Researcher: The target is Bgt-4464-2 from Blumeria graminis f. sp. tritici: MFQLGGMLKHWKDSIPISSRPLDLSSASTFVPELCRASQERIASSYQYYEALLAIHGRWRLCNPLRMTDEDMAHMSTSREICLNVARMVLHTSSEFRIATLLSDWSLTQIPICSLFIIFLETVDLETNGSKEDMLPYLSIAEGFYGRLSVLENEPYKSVLSLTRIIRQILNR
The starting nanobody is: EVQLQASGGGLVQAGGSLRLSCAASRSDFRLGLVGWYRQAPGKQRELVASILRIGITYYPDSVKGRFAISRDNAENTVYLQMNSLKPEDTAVYYCNTIIFGLHEFWGQGTQVTVSS

The two are predicted to dock like this:
Amino acid sequence: MFQLGGMLKHWKDSIPISSRPLDLSSASTFVPELCRASQERIASSYQYYEALLAIHGRWRLCNPLRMTDEDMAHMSTSREICLNVARMVLHTSSEFRIATLLSDWSLTQIPICSLFIIFLETVDLETNGSKEDMLPYLSIAEGFYGRLSVLENEPYKSVLSLTRIIRQILNR
Amino acid sequence: EVQLQASGGGLVQAGGSLRLSCAASRSDFRLGLVGWYRQAPGKQRELVASILRIGITYYPDSVKGRFAISRDNAENTVYLQMNSLKPEDTAVYYCNTIIFGLHEFWGQGTQVTVSS
């Protein structure tokens, strides 16, 4: 079992407030703080979100038939964390300046991966997530990759094709 | 189509050291969370070190203080320094990476043999 989650939280809390990753705990304060955030704080937030997805995304790789009750509880917590982080990634994607993204290409992959996480939850028969709840996130991702594709067609043309496929599936 | 390459294994005396490397086959593929695992004959694969892209590391107690994981993000490579090696460290060592919680990529293993 990885203990990386607690170490990551300690790392986040050790960062000066001006650059500290945005808090996931309160939706009512997240949007105002995001609107005022520097590009440095937005970038550090993405690093934190990527780390959370890396730690907590492993639940999708587990075989539920081989898991203990403790494993099931950890998996449920990780599932919720990944979904909340994916939503935060997509909300923050509209505030990135393209110049910041061009200096670090790894940041451009996070929104499409986050969209896919939300999509998988929407189509999961056990949760039956509402497709109407997903549509705003799909639109945000289309806008983000639309902006990037104006500057550099490949690979963002392929990502836009994927978003089109997701939209078709949701309209069924 | 991304493959990881684990290298640097070999035969070493107890108390000796080895340094393993893990790199991606494509230069446009950036390693995420990297884990080093080992599997001895007849045993299950076990984690021995992990490192986040931001450099935070984890070690189980069996290797803590003896093994050190590090990464060079400019070279897109992760290293495992193994010191004070014991015969029970004999195993095939694998690296993996997880990309954004969606897909897990594994490397070929490299054999480490520690003689008594």
How does it sit?

Modeller: Structures and outcomes here are all computed, with nothing measured in a lab. Numbering runs sequentially along each chain. The binder lies against a mostly helical surface. Its CDR2 covers target Q3, L4, M7, L8, W11, A51 and I55, with R53 forming a salt bridge to target E50. CDR1's L33 meets target A54, while CDR3 reaches target R58, I110, C113 and I117. This is our first baseline.

Researcher: Before I order G101→K in CDR3, does it hurt binding?

Modeller: Yes, predicted binding suffers badly. The glycine only grazes target L53, A54, G57 and R60, and the mutant has no reliable pose. A long, positive side chain may fit poorly there.

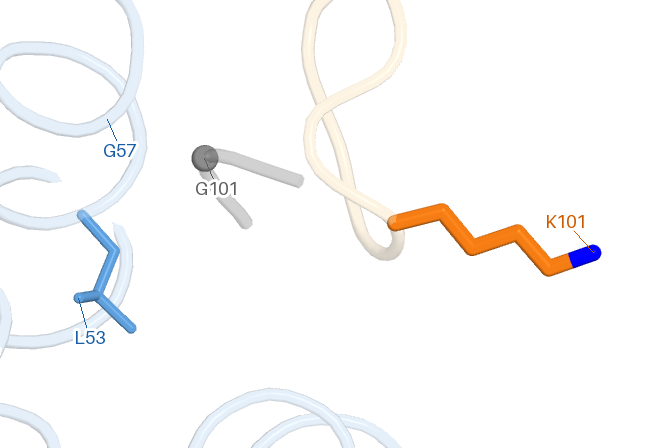
G101→K overlaid on the baseline pose near target L53 and G57, with the old residue gray, the new orange and the target blue. Only one of the repeated predictions is pictured each time, with dashes for its possible hydrogen bonds; some don't hold up in repeat predictions, and the text doesn't count them.

Researcher: Does I54→W in CDR2 damage the interface?

Modeller: Yes, predicted binding drops sharply. Isoleucine rests against target W11, whereas tryptophan leaves the placement uncertain, perhaps because it is too bulky.

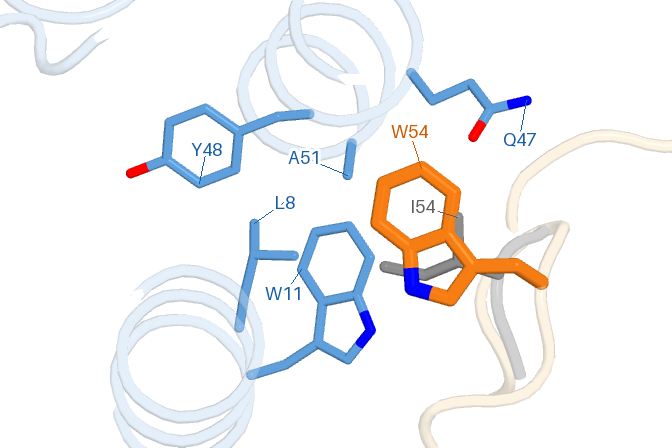
I54→W beside target L8, W11 and A51.

Researcher: Are F100→P, G101→F and L102→P together a gain or a loss?

Modeller: Neither in the prediction, so the baseline stays. CDR3 redistributes its contacts. P100 keeps target E50 and C113, F101 covers target C113, F116, I117 and L120, and P102 shifts to target G57 and R60. The new ring may take over the hydrophobic packing its neighbours give up.

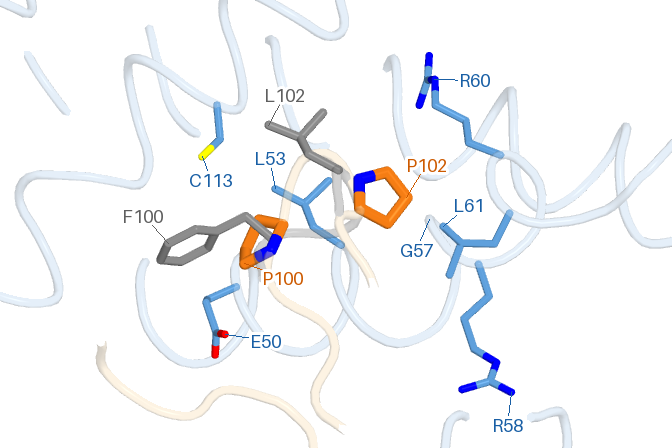
F100→P and L102→P near target E50, G57, R60 and C113.

Researcher: Would L52→M bind better or worse?

Modeller: Much worse, as modelled. This CDR2 leucine nestles against target A51 and I55, and methionine yields no dependable pose. Both are hydrophobic, so the branched shape may matter.

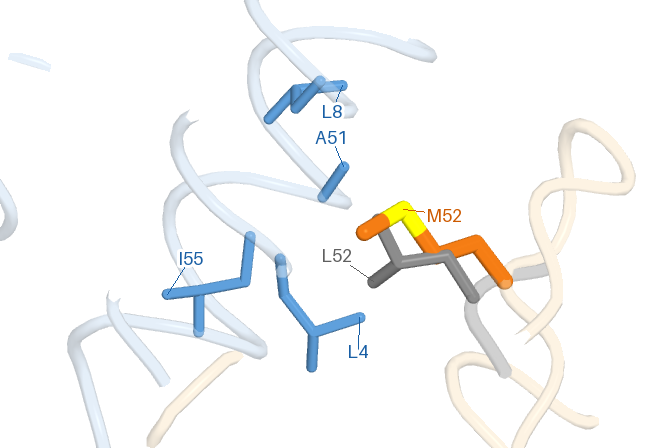
L52→M beside target A51 and I55.

Researcher: Does binding rise after L33→Y, F100→Y and L102→R?

Modeller: No, it is predicted to fall steeply, with no trustworthy pose. L33 sits on target A54, and F100 and L102 share target C113. All three mutations add bulk and polarity at largely nonpolar contacts, but none can be singled out.

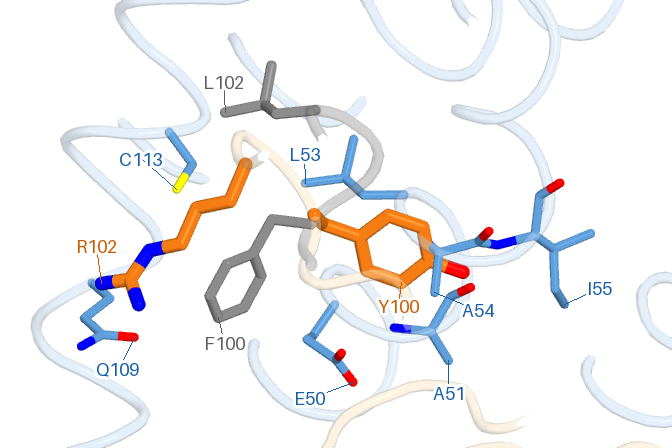
F100→Y and L102→R overlaid on the baseline pose near target E50, Q109 and C113.

Researcher: Do R53→K, N96→I and G101→W strengthen or weaken binding?

Modeller: They are predicted to weaken it greatly. In the baseline, R53 pairs with target E50, N96 skims target R58 and G101 makes little contact. The mutant's placement is too uncertain to show which change matters.

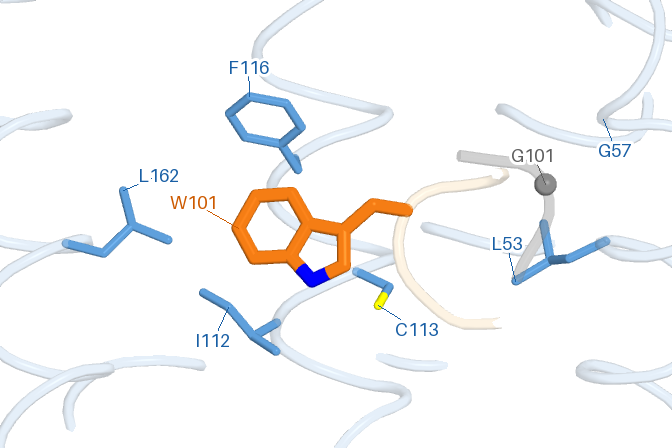
G101→W overlaid on the baseline pose near target L53, G57 and F116.

Researcher: Does G32→A in CDR1 hurt?

Modeller: No, it helps predicted binding greatly and becomes the baseline. Glycine has no steady contact, but alanine packs against target E50. Binder R30 gains salt bridges to target E50 and D104, and binder D28's backbone hydrogen-bonds to target Q109. R53 loses its bridge, and F100 leaves target I110. The methyl group may settle CDR1 into a more useful shape.

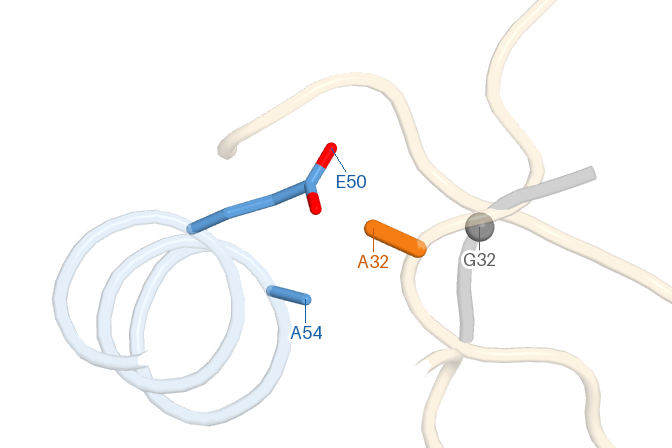
G32→A beside target E50 and A54.

Researcher: Is L33→D damaging?

Modeller: Yes, severely, in the prediction. The leucine now lies on target M1 and A54, and aspartate gives no credible pose. Burying a charge against nonpolar residues is probably costly.

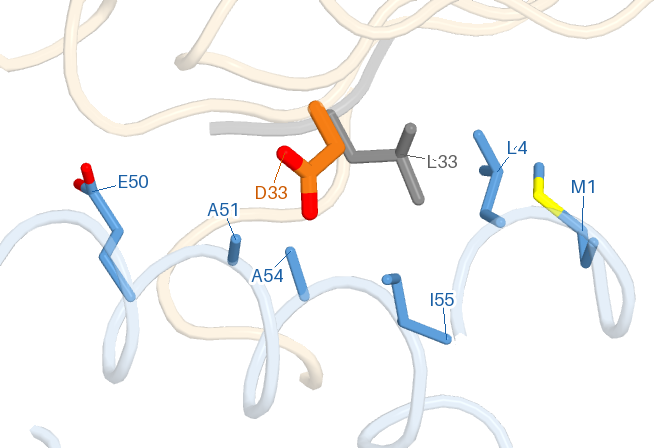
L33→D overlaid on the baseline pose near target M1 and A54.

Researcher: Is S50→G in CDR2 a gain or a loss?

Modeller: A predicted loss. Serine brushes target M1 and L4, while glycine holds no steady contact. So little contact hardly explains it, though glycine might loosen the backbone.

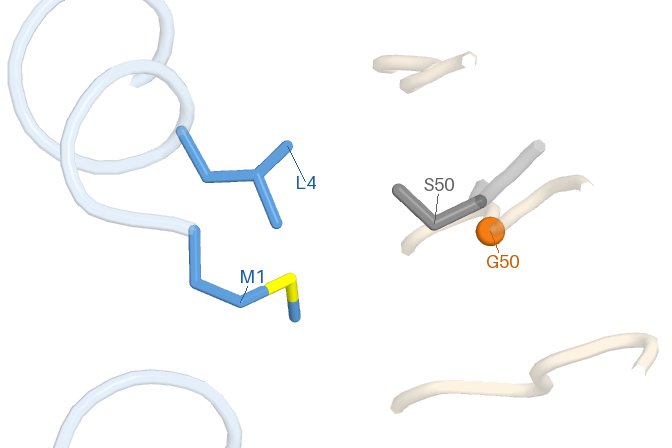
S50→G near target M1 and L4.

Researcher: Better or worse with Y58→F, N96→T and G101→Y?

Modeller: Far worse, as computed. F58 still covers target Q3 and L4, but T96 loses the asparagine's hydrogen bond to target R58. Y101 settles on target L53, A54, G57 and I117, while binder F100 loses target L53. The rings may compete, though no mutation is isolated.

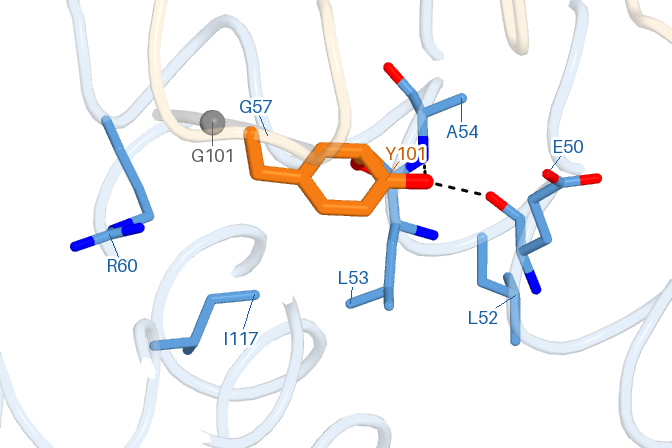
G101→Y among target L53, A54, G57 and I117.

Researcher: Does binding rise with D28→I?

Modeller: No, predicted binding falls a long way. The backbone hydrogen bond to target Q109 goes, and isoleucine touches target P155 instead. Binder R30 also loses its links to target E50, D104 and S106, suggesting that aspartate helps position CDR1.

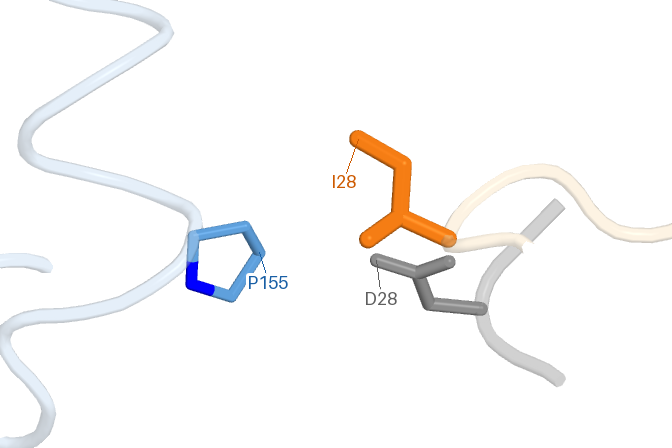
D28→I near target P155, with the baseline binder overlaid on the mutant's pose.

Researcher: Does R30→F strengthen or weaken it?

Modeller: It weakens predicted binding. Phenylalanine still touches target S106, but gives up the hydrogen bond there and the salt bridges to target E50 and D104. Its backbone replaces D28's in bonding to target Q109, and binder R53 picks up target E50 and S106. That apparently only partly replaces an arginine spanning two acids.

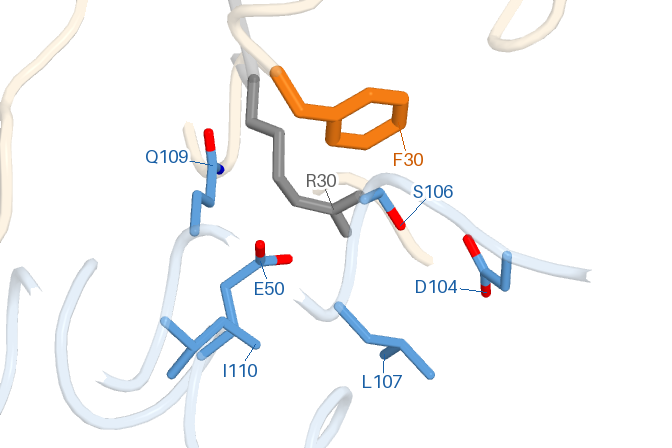
R30→F near target E50, D104, S106 and Q109.

Researcher: Would L33→F, I98→V and F100→R hurt?

Modeller: Yes, predicted binding suffers heavily, and no convincing pose emerges. In the baseline, L33 meets target M1 and A54, I98 meets target R58 and L61, and F100 meets target E50, L53, A54 and C113. Crowding or a buried charge could be responsible.

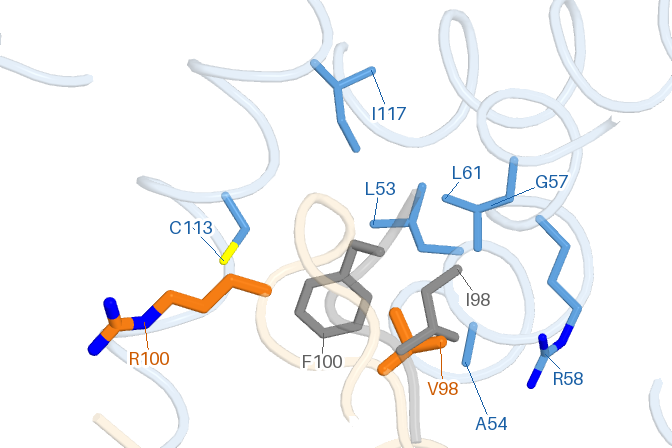
F100→R and I98→V overlaid on the baseline pose near target L53, R58, L61 and C113.

Researcher: Does T57→W in CDR2 damage the interface?

Modeller: No, predicted binding holds about level, and the baseline keeps threonine. Both side chains merely graze target L4 and M7, so the ring seems to find nothing more to grip.

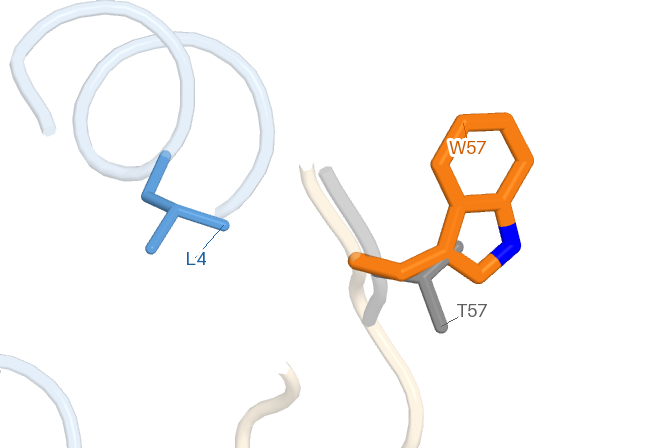
T57→W near target L4.

Researcher: Is F100→L a gain or a loss?

Modeller: A predicted gain, making this the baseline. Leucine keeps target E50, L53 and C113 and trades A54 for I110. Binder I98 gains target A54 and G57 while leaving L61, and binder L102 gains target I117. The smaller side chain may let its neighbours settle closer.

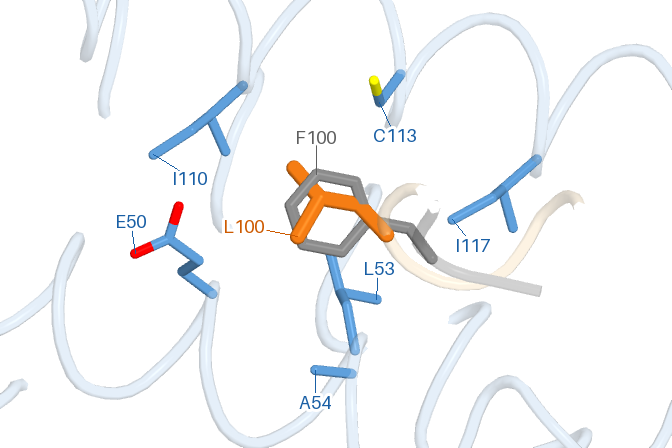
F100→L among target E50, L53, I110 and C113.

Researcher: Better or worse with F29→T, I98→S and L100→F?

Modeller: Better in the prediction, so all three carry forward. T29 drops a faint contact with target Q109, and S98 leaves target A54, G57 and R58, just brushing L61. The restored F100 keeps leucine's partners and adds target A54 and I117. Binder R30 gains target I110, and binder L33 and L47 gain target M1. Shrinking residue 98 may make room for the ring, but the credit cannot be divided.

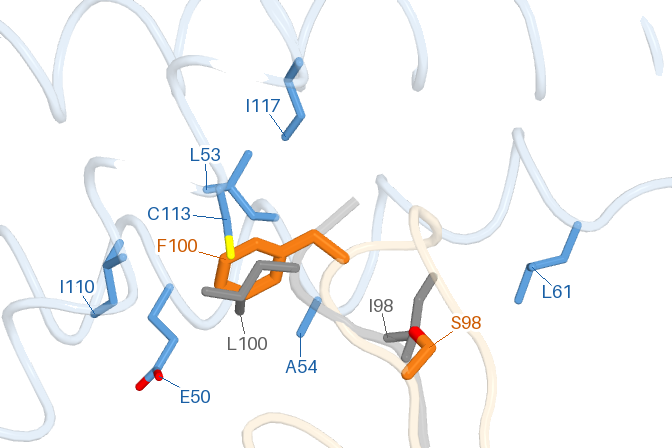
L100→F and I98→S near target A54, L61, I110 and I117.

Researcher: Does binding rise after G101→N?

Modeller: No, it is predicted to drop sharply. Glycine skims target G57, R60 and L61, whereas asparagine makes no lasting contact. Binder R30 gains packing on target E50, but binder F100 loses target A54, I99 loses target C113 and L47 loses target M1. This loop shape may depend on glycine, since a replacement is tolerated only as phenylalanine between two prolines.

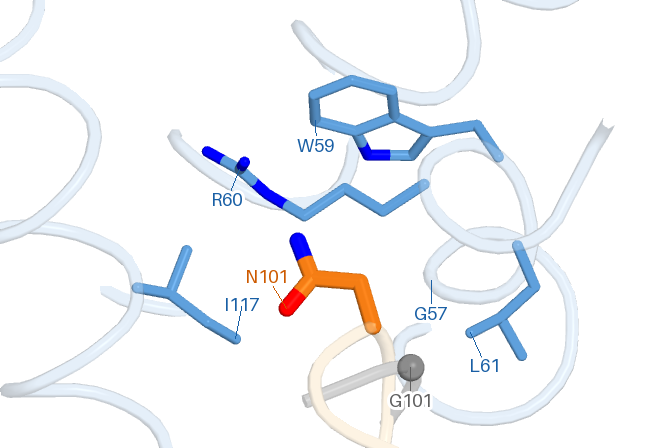
G101→N near target G57, R60 and L61.

Researcher: Which design comes out best overall?

Modeller: The one carrying F29→T, G32→A and I98→S, with a confidently modelled interface and far better predicted binding than the start: EVQLQASGGGLVQAGGSLRLSCAASRSDTRLALVGWYRQAPGKQRELVASILRIGITYYPDSVKGRFAISRDNAENTVYLQMNSLKPEDTAVYYCNTSIFGLHEFWGQGTQVTVSS

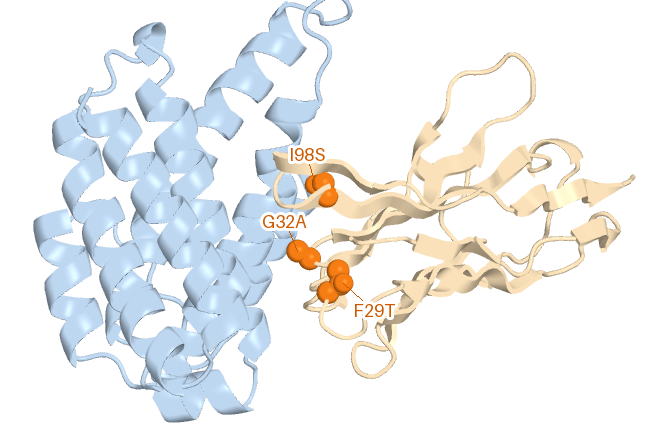
The final complex, with the target pale blue, the binder pale orange and the changed side chains as orange spheres.

Researcher: What does this target want from a binder?

Modeller: The predictions favor a polar anchor beside close hydrophobic packing. In CDR1, R30 bridges target E50 and D104, with A32 against target E50 and D28's backbone bonded to target Q109. Branched hydrophobic residues suit binder positions 33, 52 and 54, facing target A54, I55 and W11 respectively. Binder I56 and Y58 also cover the target's first helix, and framework Y37 hydrogen-bonds to target R58.

In CDR3, they favor a hydrophobic residue at 100 against target L53, I110 and C113: leucine alongside I98, or phenylalanine alongside S98 and T29. L102 extends that packing to target I117. Keep S50, and keep G101 unless its neighbours change too. Avoid a negative charge at 33, methionine at 52, tryptophan at 54, and hydrophobic substitutes for D28 or R30.